# Mutations in a nanobody against acylphosphatase

The target was acylphosphatase from Conifers II.

Target sequence: MTGPFAHNSVCKISLSSNFLSTLKMSSGSSSTSAKTVNVRVKGVVQGVFYRKWTAENAQQLGLKGWVRNRRDGTVEAVISGDPKSVDDMLQRCKRGPPAAVVTGVDINPTQEAVGQTFDLKPTQ

Starting nanobody, numbered sequentially: QVQLQESGGGLVQAGGSLRLSCAASGSTGGFPAMGWYRQAPGKQREFVAISNNRRIYYAGSVKGRFTISRDNAKNTVYLQMNSLEPEDTAVYYCNVATDDKAYWGQGTQVTVSA

Backbone model:
Amino acid sequence: MTGPFAHNSVCKISLSSNFLSTLKMSSGSSSTSAKTVNVRVKGVVQGVFYRKWTAENAQQLGLKGWVRNRRDGTVEAVISGDPKSVDDMLQRCKRGPPAAVVTGVDINPTQEAVGQTFDLKPTQ
Amino acid sequence: QVQLQESGGGLVQAGGSLRLSCAASGSTGGFPAMGWYRQAPGKQREFVAISNNRRIYYAGSVKGRFTISRDNAKNTVYLQMNSLEPEDTAVYYCNVATDDKAYWGQGTQVTVSA
């Protein structure tokens, strides 16, 4: 049995665990529930296949939510699902597709409701 | 079908210069993002430079020595490489992208001898 896992890449992004992030969802069942985060990706991230790449990777990981370009030049996503899969997706977002240059990723817990799919939304 | 044609690679002595070109054909539209990546033997492909509309970024290792530019009328991106070092030896790939499509070139070898 090997433990080949590279160590925790802790994102240095300010994440308020007292705000919305919890190990437990309130009013929900006692089971371990979905982790939901709002993500804002900064850099050269629009026009580089980022939205479609995000949706493809999220679907491979069984995640729900959406992704859209923002008029300020960033990419915004809401990503929801199994906590380990969400964390995997967040690490992928730090790299992005090959043509992307990611200079920052802001991650904030959220309780935004998501559908049963991972959607591509139009720019707003 | 979109095809990318890289050119301008070759052998050059340290301190020298090369200019890479990558022309995209087979598309009636332009590409917001056009950029350059490189891969040295035994290493992962790494970012070199990108032009996305008016935003230009460089890898730290090439900033000040390399200059990216583009000619949108020709769907062509250029990489002017000055003050070349042996560590710049790699296959250089261009990449072009829109919001929903991305394409890679076949690569052009750059070799910098001491």
């Amino acid at each position: 049995m090997t433990g080949p896992f590279a160590h925790n890449s802790v994102c240095k992004i300010s994440l308020s665990s007292n705000f919305l992030s919890t190990l437990k969802m309130s009013s929900g069942s006692s089971s371990t529930s979905a982790k939901t985060v709002n993500v804002r990706v900064k850099g050269v991230v629009q026009g580089v296949f980022y939205r479609k790449w995000t949706a493809e990777n999220a679907q491979q990981l069984g995640l729900k939510g959406w992704v859209r370009n923002r008029r300020d030049g960033t990419v915004e996503a809401v990503i929801s699902g199994d906590p380990k899969s969400v964390d995997d997706m967040l690490q992928r977002c730090k790299r992005g597709p090959p043509a992307a240059v990611v200079t920052g990723v802001d991650i904030n817990p959220t309780q935004e409701a998501v559908g049963q799919t991972f959607d591509l939304k139009p720019t707003q | 079908q979109v095809q990318l044609q890289e050119s301008g690679g070759g052998l050059v002595q340290a301190g020298g210069s090369l200019r890479l070109s990558c022309a995209a054909s087979g598309s009636t539209g332009g590409f917001p993002a056009m950029g350059w990546y490189r891969q040295a033997p035994g290493k992962q492909r790494e970012f070199v430079a990108i032009s996305n509309n008016r935003r230009i970024y460089y890898a730290g290792s090439v900033k000040g020595r390399f200059t990216i530019s583009r000619d949108n009328a020709k769907n062509t991106v250029y990489l002017q490489m000055n003050s070349l070092e042996p560590e710049d030896t790699a296959v250089y790939y261009c990449n072009v992208a829109t919001d929903d499509k991305a394409y890679w070139g076949q690569g052009t070898q750059v070799t910098v001898s001491a």

All structures and outcomes were computed, and none was checked by experiment.

## Trial 1: K101F

K101, in the binder's CDR3, only grazed target F49. Predicted binding was stronger with K101F, and the mutation was kept. The phenylalanine also just brushed F49. Elsewhere, binder R55 gained packing against target V44, while binder Y37, F47 and I50 lost packing contacts. These changes did not explain the gain.

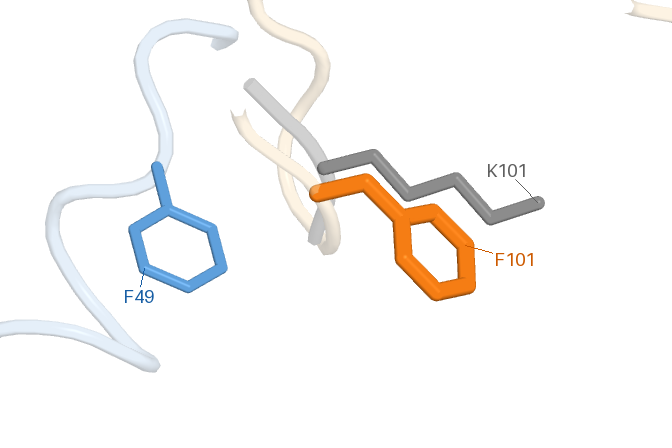
K101F beside target F49, with the old side chain gray, the new one orange and target residues blue. Only one of the repeated predictions is pictured each time, with dashes for its possible hydrogen bonds; the description keeps to bonds found in a majority of the models.

## Trial 2: A97V, D99L, D100Y

In CDR3, A97 packed against target V48. Both aspartates formed salt bridges with target R51, and D99 also hydrogen-bonded to target N69 and the G47 backbone. Replacing all three made predicted binding much weaker. No reliable pose emerged, but removing two negative charges beside an arginine was a plausible cause.

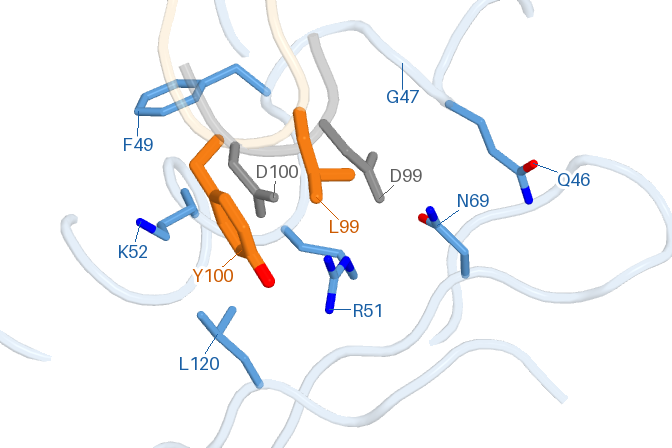
D99L and D100Y overlaid on the earlier pose, near target R51, K52 and N69.

## Trial 3: P32N, N95L, D99E

P32 in CDR1 scarcely reached target G47, N95 in CDR3 skimmed target P98 and A99, and binder D99 bonded to target G47, R51 and N69. Predicted binding became much stronger, making this the best design so far.

N32 and E99 now packed against target G47, and L95 against target P98 and A99. The glutamate kept the aspartate's bonds, although a few contacts elsewhere disappeared, including binder D100's salt bridge to target R51. Closer packing probably helped, but no single mutation could be credited.

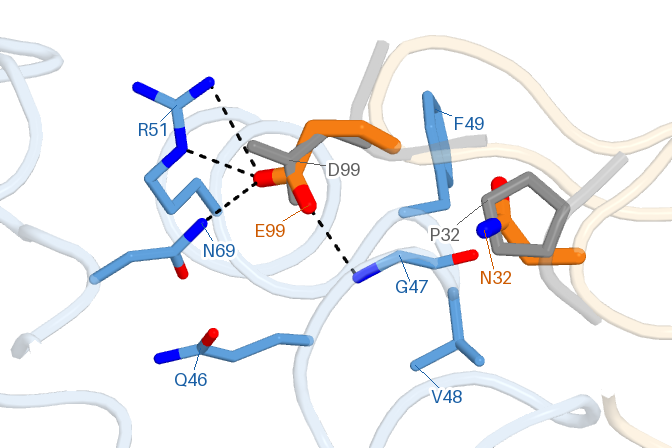
D99E and P32N with target G47, R51 and N69.

## Trial 4: L95N, T98N, E99D

Binder L95 rested on target P98 and A99, binder T98 shared a backbone hydrogen bond with target F49, and E99 engaged target G47, R51 and N69. The variant had weaker predicted binding. N98 kept the backbone bond, but N95 lost the packing on target A99, and D99 lacked the hydrogen bond to G47. Either reversion might have contributed.

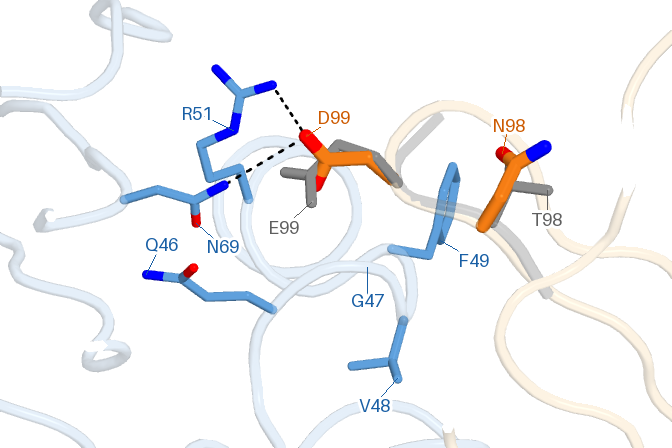
E99D and T98N with target G47, F49 and R51.

## Trial 5: A33Q, A97V, E99W

A33 in CDR1 lightly touched target V48 and A99, binder A97 lay against V48, and E99 paired with target R51. Much weaker predicted binding followed, with no dependable pose. Three larger side chains may have crowded the interface, and tryptophan could not supply the salt bridge.

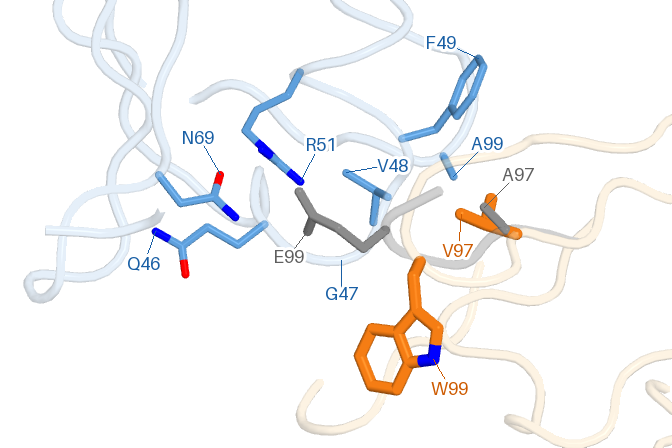
E99W and A97V overlaid on the earlier pose, near target V48 and R51.

## Trial 6: N32H, R54V

Binder N32 sat against target G47, while R54 in CDR2 hardly met target V44. With both replaced, predicted binding was far weaker. The pose was uncertain, so contacts could not show whether the bulkier histidine or the loss of arginine mattered.

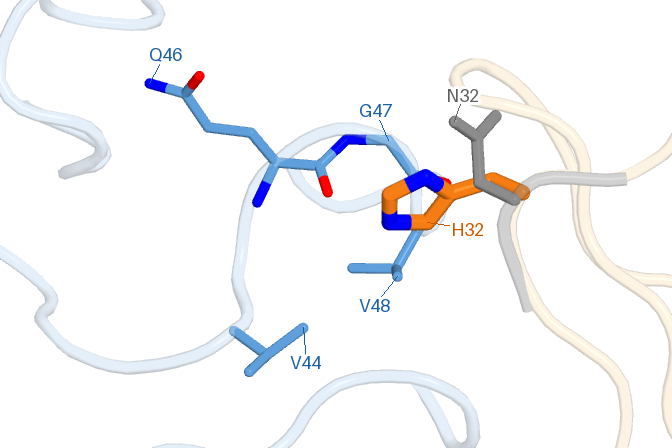
N32H overlaid on the earlier pose, near target Q46 and G47.

## Trial 7: T98D, A102L

Both CDR3 residues contacted target F49, T98 through its backbone and A102 by packing. The pair gave stronger predicted binding and was carried forward.

In a shifted pose, D98 retained the backbone bond, L102 reached target P98 as well as F49, and binder N32 gained a hydrogen bond to the target G47 backbone. Leucine plausibly covered the nonpolar patch better, though its effect was not isolated.

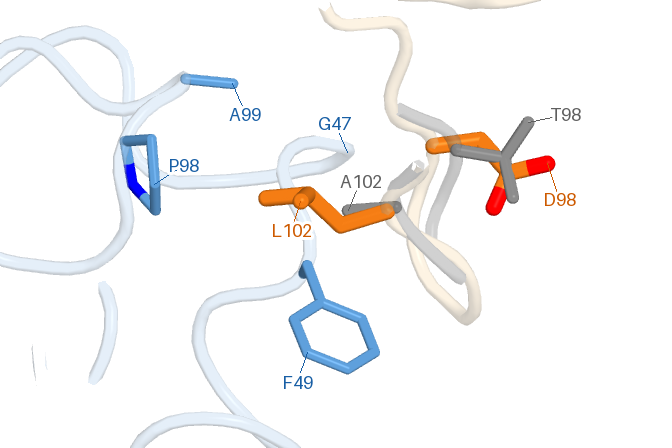
T98D and A102L near target F49 and P98, with the old binder overlaid on the new pose.

## Trial 8: N52I, D98Y

N52 in CDR2 lay against target V44, and binder D98 held the backbone bond to target F49. Predicted binding was much weaker than for the best design so far. The binder could not be placed with confidence. Isoleucine, which branches near the backbone, may have fitted poorly, but the tyrosine could also have interfered.

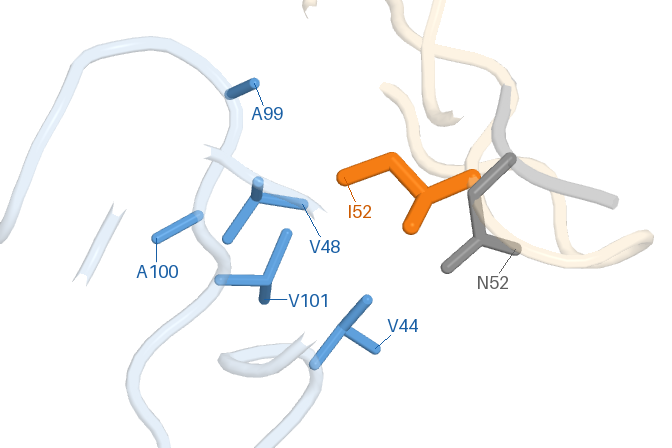
N52I overlaid on the earlier pose, near target V44 and V48.

## Trial 9: A33T, E99Y

Binder A33 made only glancing contacts, whereas E99 bonded to target G47, R51 and N69. These mutations left predicted binding far weaker.

The pose shifted, with T33 hydrogen-bonding to the target G47 backbone and packing against V48. Y99 lay on target Q46 and G47 but made none of the glutamate's polar bonds. Binder L95 also lost its packing on target P98, and binder D100 a salt bridge with target K52. The lost charge pairs probably outweighed the new contacts.

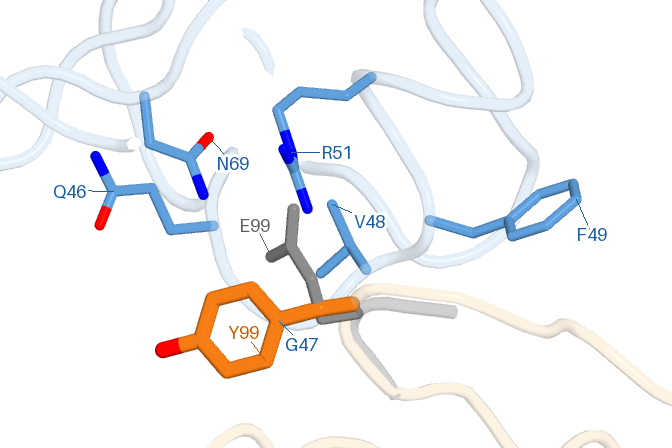
E99Y with target Q46, G47, R51 and N69.

## Trial 10: A97Y

The methyl group of binder A97 packed against target V48. Tyrosine here was enough to make predicted binding much weaker. No trustworthy pose remained, suggesting too little room for an aromatic ring.

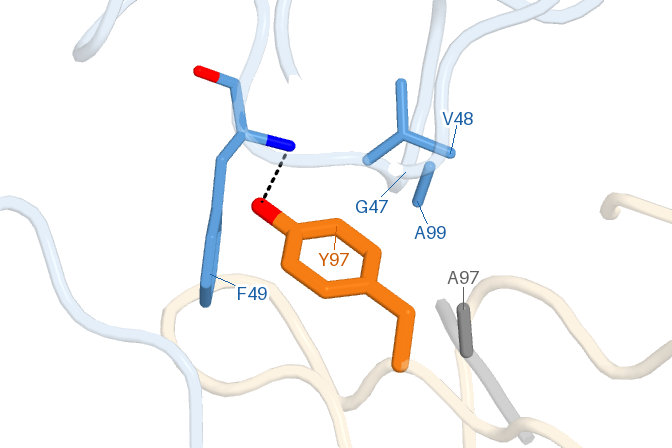
A97Y with target V48 and F49.

## Trial 11: I56T, E99D, D100Y

I56 in CDR2 had no consistent target contact. Binder E99 engaged target G47, R51 and N69, while D100 held target K52 through a salt bridge, packing and a backbone hydrogen bond. Predicted binding came out weaker.

In a shifted pose, D99 kept the bonds to G47 and R51 but lost the N69 bond and the G47 packing. Y100 merely brushed target F49 and K52. The shorter reach and lost charge likely cost more than binder N32 gained from a new bond to the target Q46 backbone.

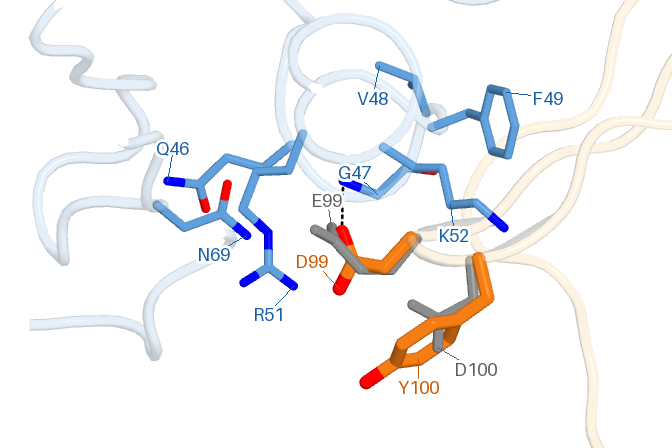
E99D and D100Y with target R51, K52 and N69.

## Trial 12: N52G, D98F, E99T

Binder N52 contacted target V44, D98 bonded to target F49, and E99 paired with target R51. The result was far weaker predicted binding and an unresolved pose. Glycine offered no side chain for packing and threonine no charge, either of which could have hurt.

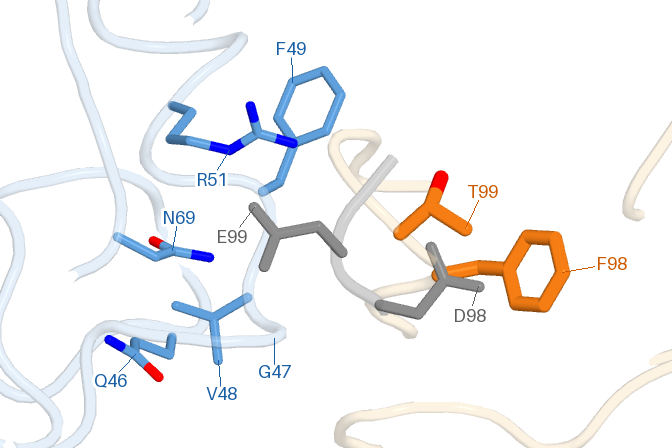
E99T and D98F overlaid on the earlier pose, near target F49 and R51.

## Trial 13: A33G, E99G, D100Y

Binder A33 grazed the target, while E99 and D100 paired with target R51 and K52, respectively. Predicted binding was much weaker, without a reliable pose. Losing both charges was a likely reason, and the glycines may have loosened the loops.

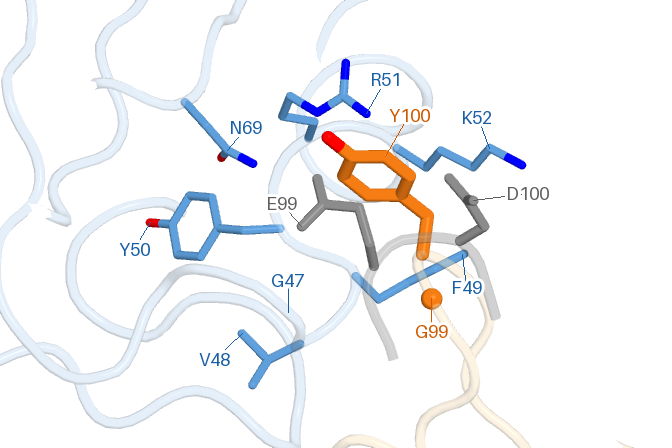
E99G and D100Y overlaid on the earlier pose, near target R51 and K52.

## Trial 14: N52T, L95M, A97M

Binder N52 packed against target V44, L95 against target P98 and A99, and A97 against target V48. Changing them together gave far weaker predicted binding and no settled pose. Crowding at binder position 97 was possible, as with A97Y, but the effects could not be separated.

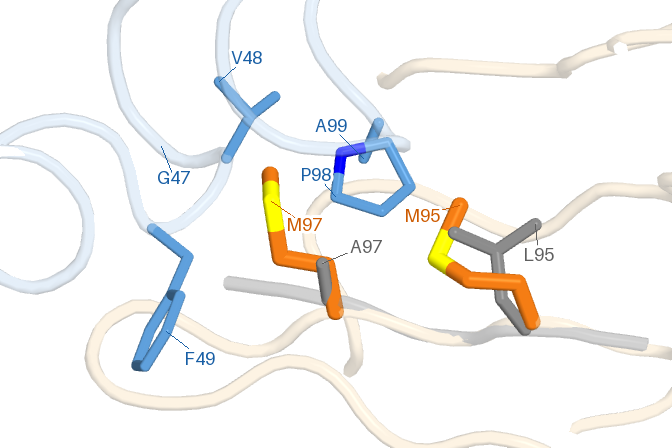
A97M and L95M overlaid on the earlier pose, near target V48, P98 and A99.

## Trial 15: N52T

This trial changed only binder N52, which lay against target V44. Predicted binding was again much weaker, and the pose uncertain. N52T alone could therefore have accounted for the previous result. Threonine, like isoleucine, branches near the backbone, a shape that may not suit this part of CDR2.

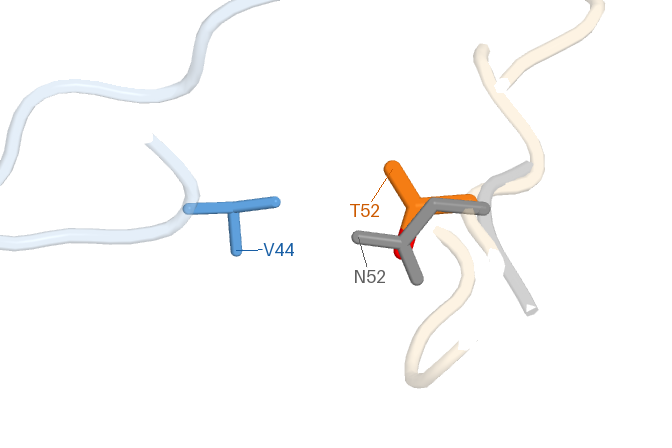
N52T overlaid on the earlier pose, near target V44.

## Trial 16: L95Y

Binder L95 covered target P98 and A99. With tyrosine, predicted binding proved far weaker. Y95 still packed against both and added a hydrogen bond to the P98 backbone, so the contacts did not account for the loss.

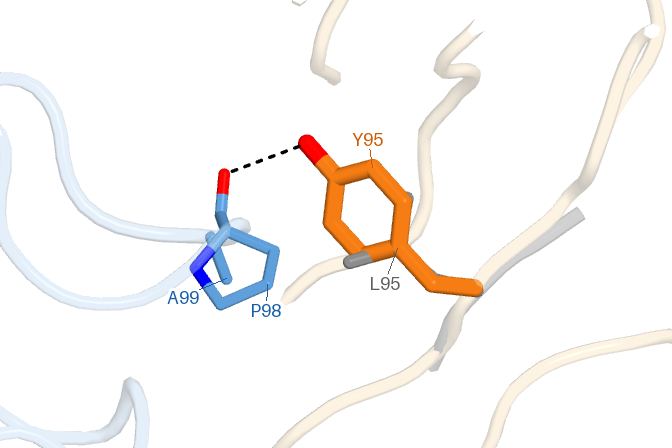
L95Y with target P98 and A99.

## Final design: P32N, N95L, T98D, D99E, K101F, A102L

The best design overall came from trial 7 and included the mutations from trials 1 and 3. Its interface was confidently modelled, and its predicted binding was much stronger than that of the starting nanobody.

Final sequence: QVQLQESGGGLVQAGGSLRLSCAASGSTGGFNAMGWYRQAPGKQREFVAISNNRRIYYAGSVKGRFTISRDNAKNTVYLQMNSLEPEDTAVYYCLVADEDFLYWGQGTQVTVSA

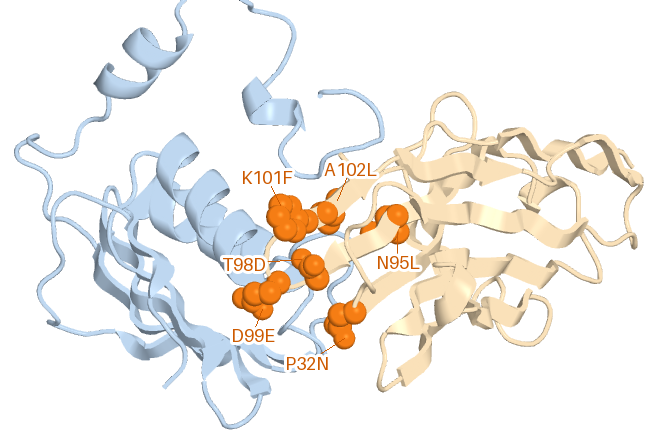
The final complex, with the target pale blue, the binder pale orange and mutated side chains as orange spheres.

## What the predictions favored

The predictions favored an acidic CDR3 facing the target's helical R51 and K52: glutamate at binder position 99, which also reached target G47 and N69, and aspartate at 100. Binder position 98 bonded to target F49 through its backbone, whether it held threonine, asparagine or aspartate.

Against the target's loops, the favored binder had leucines at 95 and 102, which joined framework Y37 and W104 around target P98. It kept a small alanine at 97 against target V48, with asparagines at 32 and 52 against target G47 and V44, respectively. Binder I50 and Y57 added packing.

The clearest mutations to avoid were A97Y, L95Y and N52T, each of which alone made predicted binding much weaker. Every variant that removed the acid at binder position 99 or 100 also had weaker predicted binding, although all of these carried other mutations too.